Mutational analysis of a minibinder against a DUF397 domain-containing protein

The target is a DUF397 domain-containing protein from Actinomycetes.

Target sequence: MDTDIRSADRPDVRPGRSVAADSLGPLPWRKSRASGAGNCVELAPVADGVVAVRHSQDPHGPALIYSAAEIAAFVAGAKDGEFDDLLA

Starting binder sequence: MSKEEFRFRKNELLIYLELLAEASPKIGKNPKMRRLMEALAAAANEDELKEAIKGFPPKLREYLKKNIPELKDLIDEVESS

Predicted complex (target, then binder):
Amino acid sequence: MDTDIRSADRPDVRPGRSVAADSLGPLPWRKSRASGAGNCVELAPVADGVVAVRHSQDPHGPALIYSAAEIAAFVAGAKDGEFDDLLA
Amino acid sequence: MSKEEFRFRKNELLIYLELLAEASPKIGKNPKMRRLMEALAAAANEDELKEAIKGFPPKLREYLKKNIPELKDLIDEVESS
Repeated sequence: MDTDIRSADRPDVRPGRSVAADSLGPLPWRKSRASGAGNCVELAPVADGVVAVRHSQDPHGPALIYSAAEIAAFVAGAKDGEFDDLLA
Repeated sequence: MSKEEFRFRKNELLIYLELLAEASPKIGKNPKMRRLMEALAAAANEDELKEAIKGFPPKLREYLKKNIPELKDLIDEVESS
């Protein structure tokens, strides 16, 4: 494996991490497709099976890193009501 | 915490709450969620951020600690004060 291109120049994009969105370089950010509730989050592919999520009004702040599978499971769980009691 | 860390933690919280609101219609339509997100967005410093988090329902705080481990110490501090 050619890892001499320093890992310090690449953000940690393992799922479950957050990084500065600017550290990811230019990405094709798109508005969330999970709901029609608002235009407040954007998603972009970072690597094979890995996506980043940022706030549309803070494009230079944090980006949360998820696997595509995690996002799909999160959305499915939310639609099934898994999180409905969080505001109770 | 530093100003940089404060901005990062605040915006992580905002992103998680936005994801929940967009993924769950019941959460997204709940006016309590909007109030929580508005208070969070208005926080200008660590003390105001802690006050906003204190307003979160306990189940939401528990969920956030599990899903954003970097926030666990902050949320624990709010719960113990």

All structures and binding outcomes described here come from computation, not from experimental measurement.

The first variant changes binder Glu12 to Phe and Glu22 to Asn. Glu12 hydrogen-bonds to target Ser18 and touches Pro62 and Leu64, while Glu22 hydrogen-bonds to target Ser32. The predicted effect on binding is a reduction, so the starting sequence remains the working design. The variant cannot be placed reliably on the target, which leaves the cause unresolved.

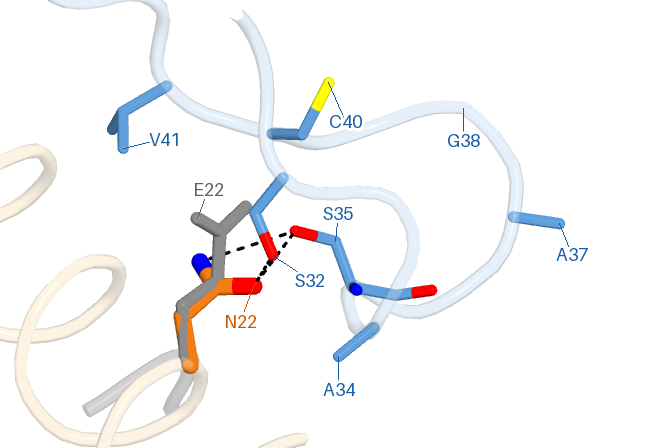
Glu22 to Asn, with the old side chain in gray, the new one in orange and target residues, including Ser32, Ser35 and Val41, in blue. Each close-up shows one of several predicted models, with close polar atoms joined by dashes; the text goes by what most predictions agree on, which may be fewer bonds.

Tyr63 to Phe removes the hydroxyl from a binder ring in helix 5 that rests against target Phe83 and Leu86. The variant is expected to keep the affinity of the working design and is not retained. Phe holds both contacts and reaches target Phe74, suggesting that the hydroxyl is dispensable.

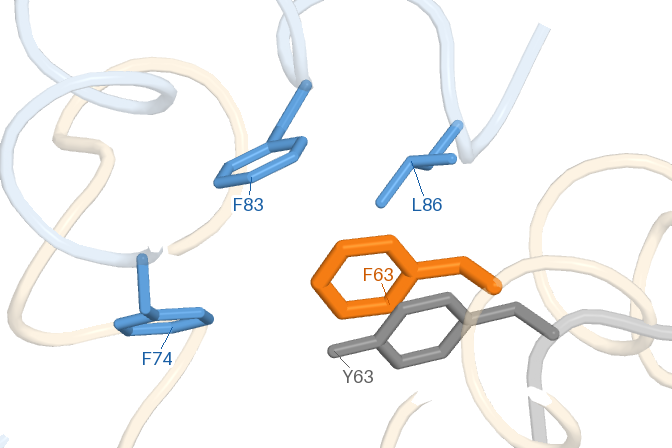
Tyr63 to Phe, with target Phe74, Phe83 and Leu86.

Ile27 to Leu and Asn30 to Leu alter binder residues beside target Leu87, with Ile27 also touching target Phe83. Carrying both, the binder is predicted to be about as strong as before, and neither is kept. The contacts persist and Leu27 adds target Asp84, so this patch seems to tolerate the leucines without rewarding them.

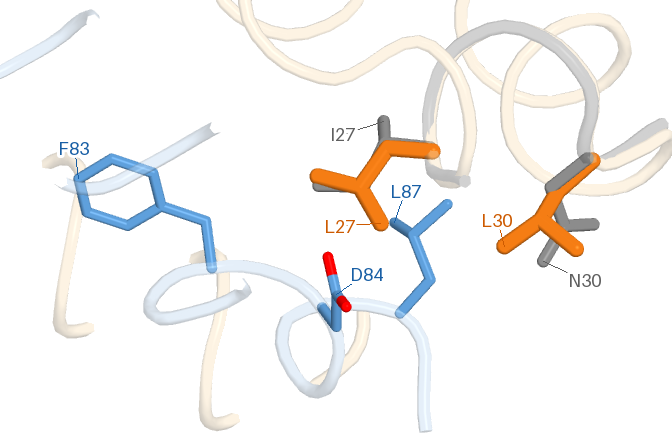
Ile27 to Leu and Asn30 to Leu, with target Phe83, Asp84 and Leu87.

Tyr16 to Leu is paired with Asn67 to Met. Binder Tyr16 lies against target Tyr66, whereas Asn67 has no stable partner on the target. According to the prediction, the pair makes the binder better at holding the target, and both enter the working design. Leu16 only grazes target Leu64 and Tyr66, but Met67 meets Tyr66 and hydrogen-bonds to it through the backbone. Binder Tyr63 and Ile68 also reach target Phe74 and Leu64, respectively. A smaller residue at 16 may let the flexible, nonpolar methionine settle against the target ring, although neither mutation is tested alone.

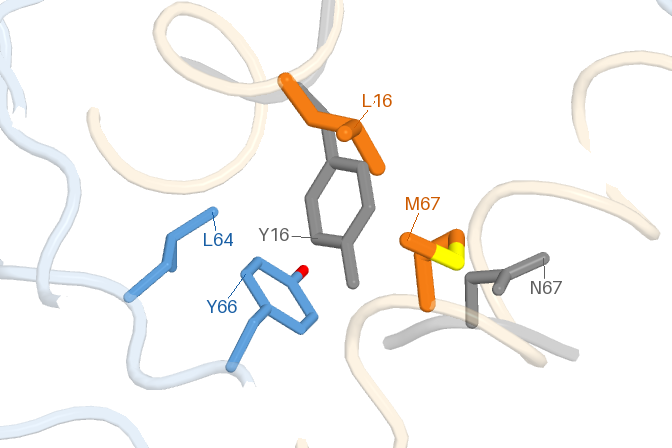
Tyr16 to Leu and Asn67 to Met, with target Leu64 and Tyr66.

Leu20 to Ala and Met67 to Leu change the binder residues facing, respectively, the target's Phe74, Phe83 and Leu86 cluster and its Tyr66. The computed effect on binding, judged against the working design, is a reduction, and the pair is dropped. Ala20 reaches only target Phe74, and Leu67 leaves Tyr66 for that same ring. Alanine probably underfills the hydrophobic cluster, though losing Tyr66 may also matter.

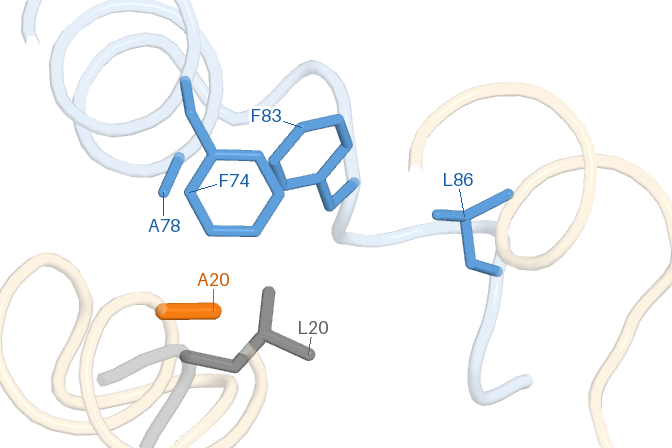
Leu20 to Ala, with target Phe74, Ala78, Phe83 and Leu86.

Ala23 to Phe and Leu60 to Gln replace binder residues that touch target Phe74 and Leu86, respectively. The variant is predicted to match the working design in affinity and is set aside. Phe23 meets target Val75 and Lys79, and Gln60 hydrogen-bonds to target Asp85 and the Glu82 backbone. These gains may be offset elsewhere, as binder Leu20 loses target Leu86 and binder Pro57 loses target Leu87.

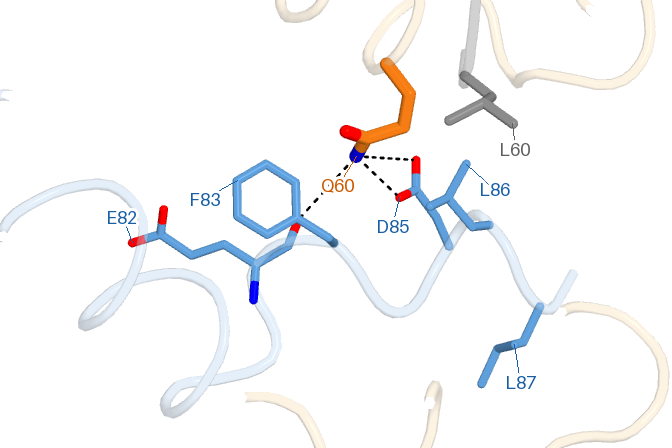
Leu60 to Gln, with target Glu82, Phe83, Asp85 and Leu86.

Asn11 to Gln lengthens a binder side chain that hydrogen-bonds to target Asp58 and touches Pro62. With this mutation, the modelled binder is probably no different in strength, and Asn11 stays. Gln keeps the same partners and the hydrogen bond, so either amide appears to serve.

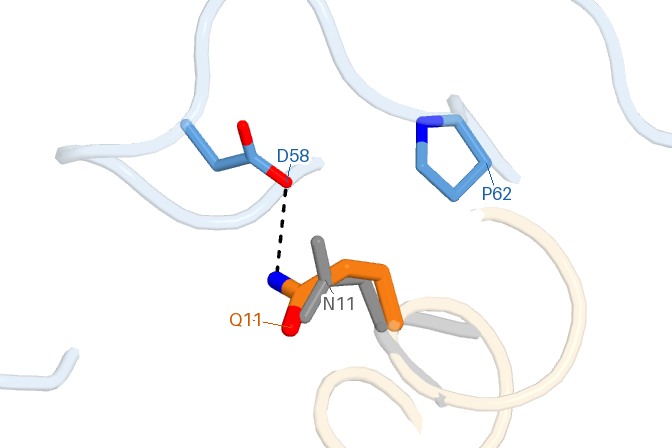
Asn11 to Gln, with target Asp58 and Pro62.

Phe8 to Leu and Glu18 to Ile both fall in binder helix 1. Phe8 spans target Ser18, Val19, Ala20, Gly61 and Pro62, and Glu18 touches target Cys40 and Val41. In the prediction, the pair makes the binder worse at holding the target, and it is discarded. Ile18 keeps its neighbors and adds target Asn39, but Leu8 retains only Pro62, and binder Glu12 loses its hydrogen bond to target Ser18. Leucine plausibly cannot cover the surface that the flat ring does, though the two mutations are not separated.

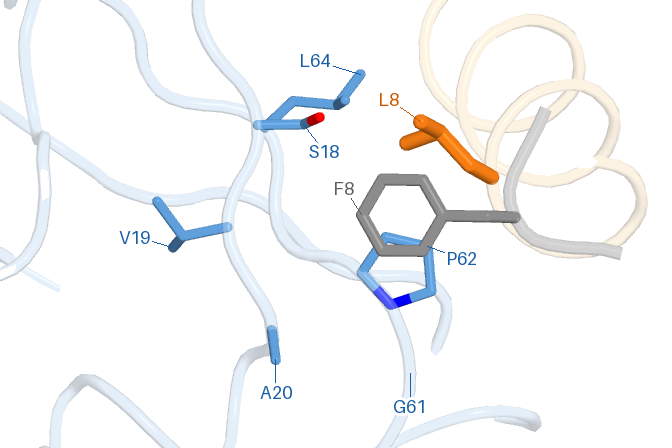
Phe8 to Leu, with target Ser18, Val19, Ala20 and Pro62.

Leu14 to Phe comes with Ile15 to Thr. Binder Leu14 makes no lasting target contact, while Ile15 sits against target Val53, Arg54, His55, Pro62 and Leu64. The predicted effect on binding is an improvement, and both are carried forward. Phe14 now leans on target His55, and Thr15 keeps all the earlier partners except Pro62. An aromatic ring and a small polar neighbor may suit the partly polar surface around the histidine, but the credit belongs to the pair.

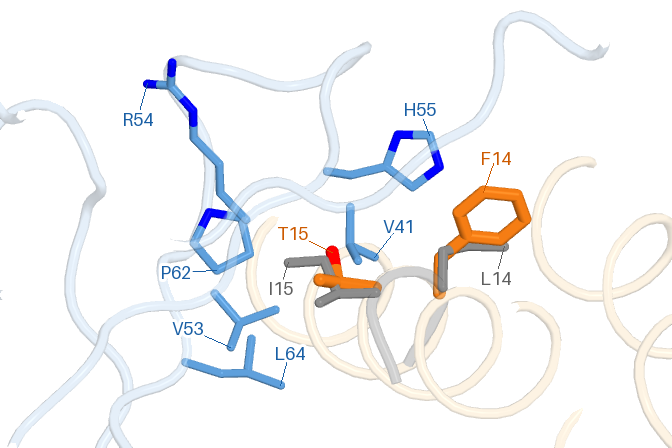
Leu14 to Phe and Ile15 to Thr, with target Val53, Arg54, His55, Pro62 and Leu64.

Ile68 to Trp enlarges a binder loop residue that touches target Leu64. The variant is expected to lose affinity and is not adopted. Trp spreads across target Gly16, Arg17, Ser18, Leu64 and Tyr66, but binder Met67 loses its contact and hydrogen bond with Tyr66. The bulky indole seems to displace an interaction worth more than those it adds.

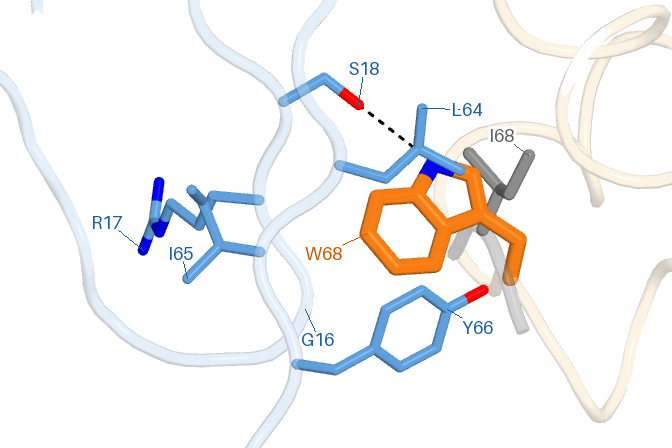
Ile68 to Trp, with target Gly16, Arg17, Ser18, Leu64 and Tyr66.

Leu16 to Ile moves the branch point of a binder side chain that only brushes target Leu64 and Tyr66. Carrying it, the binder is predicted to be about as strong as the working design, which keeps Leu16. Ile sits more firmly against both target residues, suggesting that closer contact here counts for little.

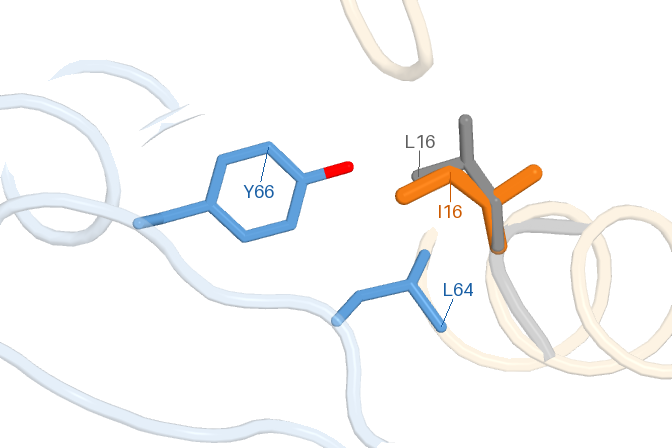
Leu16 to Ile, with target Leu64 and Tyr66.

Met67 to Asn and Ile68 to Phe replace the binder residues lying against target Tyr66 and Leu64, respectively. According to the prediction, they make the binder far worse at holding the target, and both are rejected. The binder shifts, placing Asn67 by target Phe74 and Phe68 among target Tyr66, Glu70, Ile71 and Phe74. Binder Phe8 loses target Val19 and Pro62, and binder Asn11 loses its bond to target Asp58. Removing the methionine while adding bulk next to it probably unseats the wider interface.

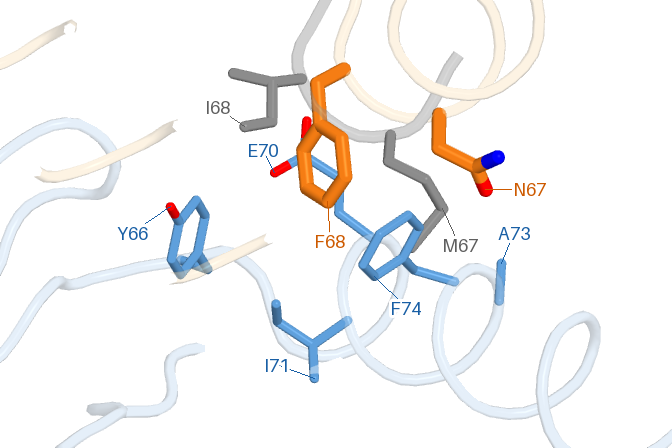
Met67 to Asn and Ile68 to Phe, with the old binder laid onto the new pose beside target Tyr66, Glu70, Ile71 and Phe74.

Tyr63 to Phe is tried again, now that binder Tyr63 touches target Phe74 as well as Phe83 and Leu86. The computed effect on binding is an improvement, and Phe63 joins the working design. The ring keeps the same partners, so its contacts do not explain the gain. A wholly nonpolar ring may suit this cluster, but the earlier neutral result implies that the benefit depends on the mutations adopted since.

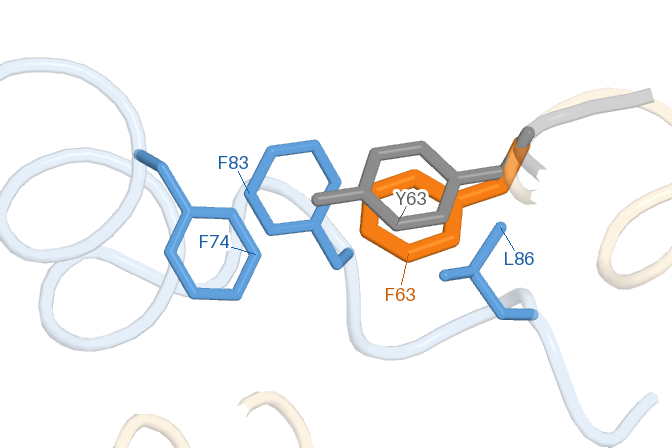
Tyr63 to Phe, with target Phe74, Phe83 and Leu86.

Lys59 to Asn is combined with Met67 to Leu. Binder Lys59 forms a salt bridge with target Asp85 and touches Leu86, while Met67 engages target Tyr66. The variant is predicted to lose affinity and is not kept. Leu67 preserves the Tyr66 interactions, but Asn59 trades the salt bridge for a hydrogen bond to the Asp85 backbone, and binder Ile68 loses target Leu64. The missing charge pair, the altered fit around position 67, or both could be responsible.

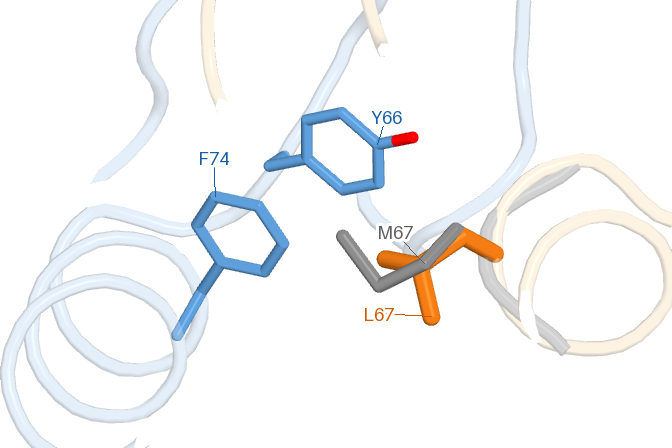
Met67 to Leu, with target Tyr66 and Phe74.

Leu20 to His and Lys59 to Arg alter the binder's contact with target Phe74, Phe83 and Leu86 and its salt bridge to target Asp85. With both, the modelled binder is probably weaker than the working design, which is left as it is. Arg59 maintains the salt bridge, whereas His20 reaches only Phe74, as alanine did. A polar ring likely fits this hydrophobic cluster poorly, although a cost from the arginine cannot be excluded.

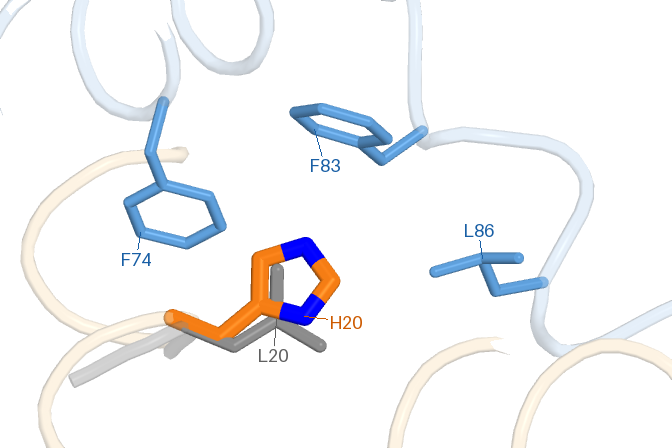
Leu20 to His, with target Phe74, Phe83 and Leu86.

Ile68 to Leu reshapes the binder loop residue beside target Leu64 without changing its size. The prediction has the binder holding the target better, and Leu68 is adopted. It still touches Leu64, and a distant salt bridge appears between binder Lys26 and target Asp84. The local contacts offer no explanation, though branching farther from the backbone may ease the fit of the loop.

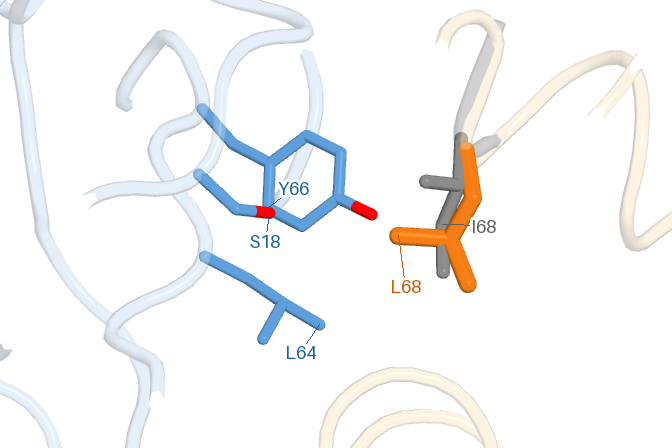
Ile68 to Leu, with target Ser18, Leu64 and Tyr66.

Glu12 to Phe, this time alone, replaces the binder carboxylate that hydrogen-bonds to target Ser18 and lies by Pro62. The predicted effect on binding is a large reduction, and Glu12 stays. Phe touches target Ser18, Pro62 and Leu64 but cannot form the hydrogen bond. Binder Phe8 also loses target Ser18 and Val19, and binder Thr15 loses target His55. The glutamate therefore seems to help position helix 1, which may also bear on the first variant.

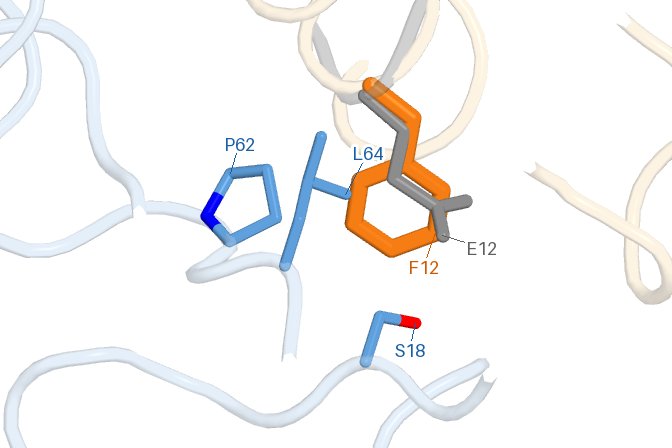
Glu12 to Phe, with target Ser18, Pro62 and Leu64.

Phe8 to Gln accompanies Ala23 to Val. Binder Phe8 covers target Ser18, Val19, Ala20 and Pro62, and Ala23 touches target Phe74. The variant is expected to lose affinity and is discarded. Val23 adds target Ala78, but Gln8 only skims Ser18 and Pro62, and binder Ile27 and Leu68 lose target Phe83 and Leu64, respectively. Loss of the ring is again a plausible cause, though the valine may contribute.

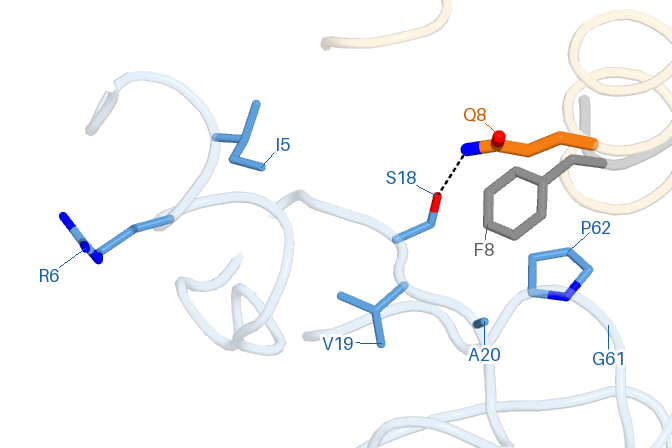
Phe8 to Gln, with target Ser18, Val19, Ala20 and Pro62.

The best design overall carries Leu14 to Phe, Ile15 to Thr, Tyr16 to Leu, Tyr63 to Phe, Asn67 to Met and Ile68 to Leu. It is predicted to bind far better than the starting design, and its interface is modelled with confidence.

Final binder sequence: MSKEEFRFRKNELFTLLELLAEASPKIGKNPKMRRLMEALAAAANEDELKEAIKGFPPKLREFLKKMLPELKDLIDEVESS

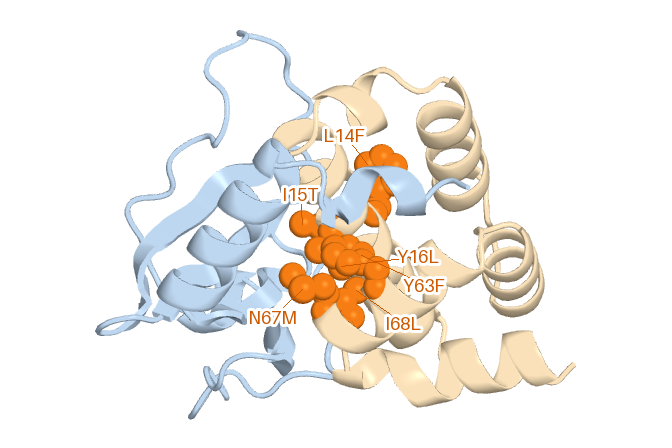
The whole final complex, with the target in pale blue, the binder in pale orange and the side chains that differ from the start as orange spheres.

The predictions favor a binder that covers the target's hydrophobic Phe74, Phe83 and Leu86 cluster with nonpolar side chains, notably Leu20 and Phe63, supported by Leu19, Ile27 and Leu60. At its edge, binder Lys26 and Lys59 supply positive charges for target Asp84 and Asp85. Along the target's strands, the favored binder residues are an aromatic Phe8 over Ser18 to Ala20, a hydrogen-bonding Glu12 at Ser18, and Phe14 with Thr15 around His55. Either amide serves at binder position 11, opposite target Asp58. Near target Leu64 and Tyr66, the predictions prefer medium-sized nonpolar residues: Leu or Ile at 16, Met at 67 and Leu at 68.

They disfavor Phe at binder position 12 and Trp at 68, each tested alone. On the less direct evidence of paired mutations, they also disfavor Phe at 68, a small or polar residue at 20, and loss of the ring at 8, the charge at 59 or the methionine at 67. Across these positions, the predictions tend to favor a side chain that preserves its neighbors' interactions over one that simply touches more of the target.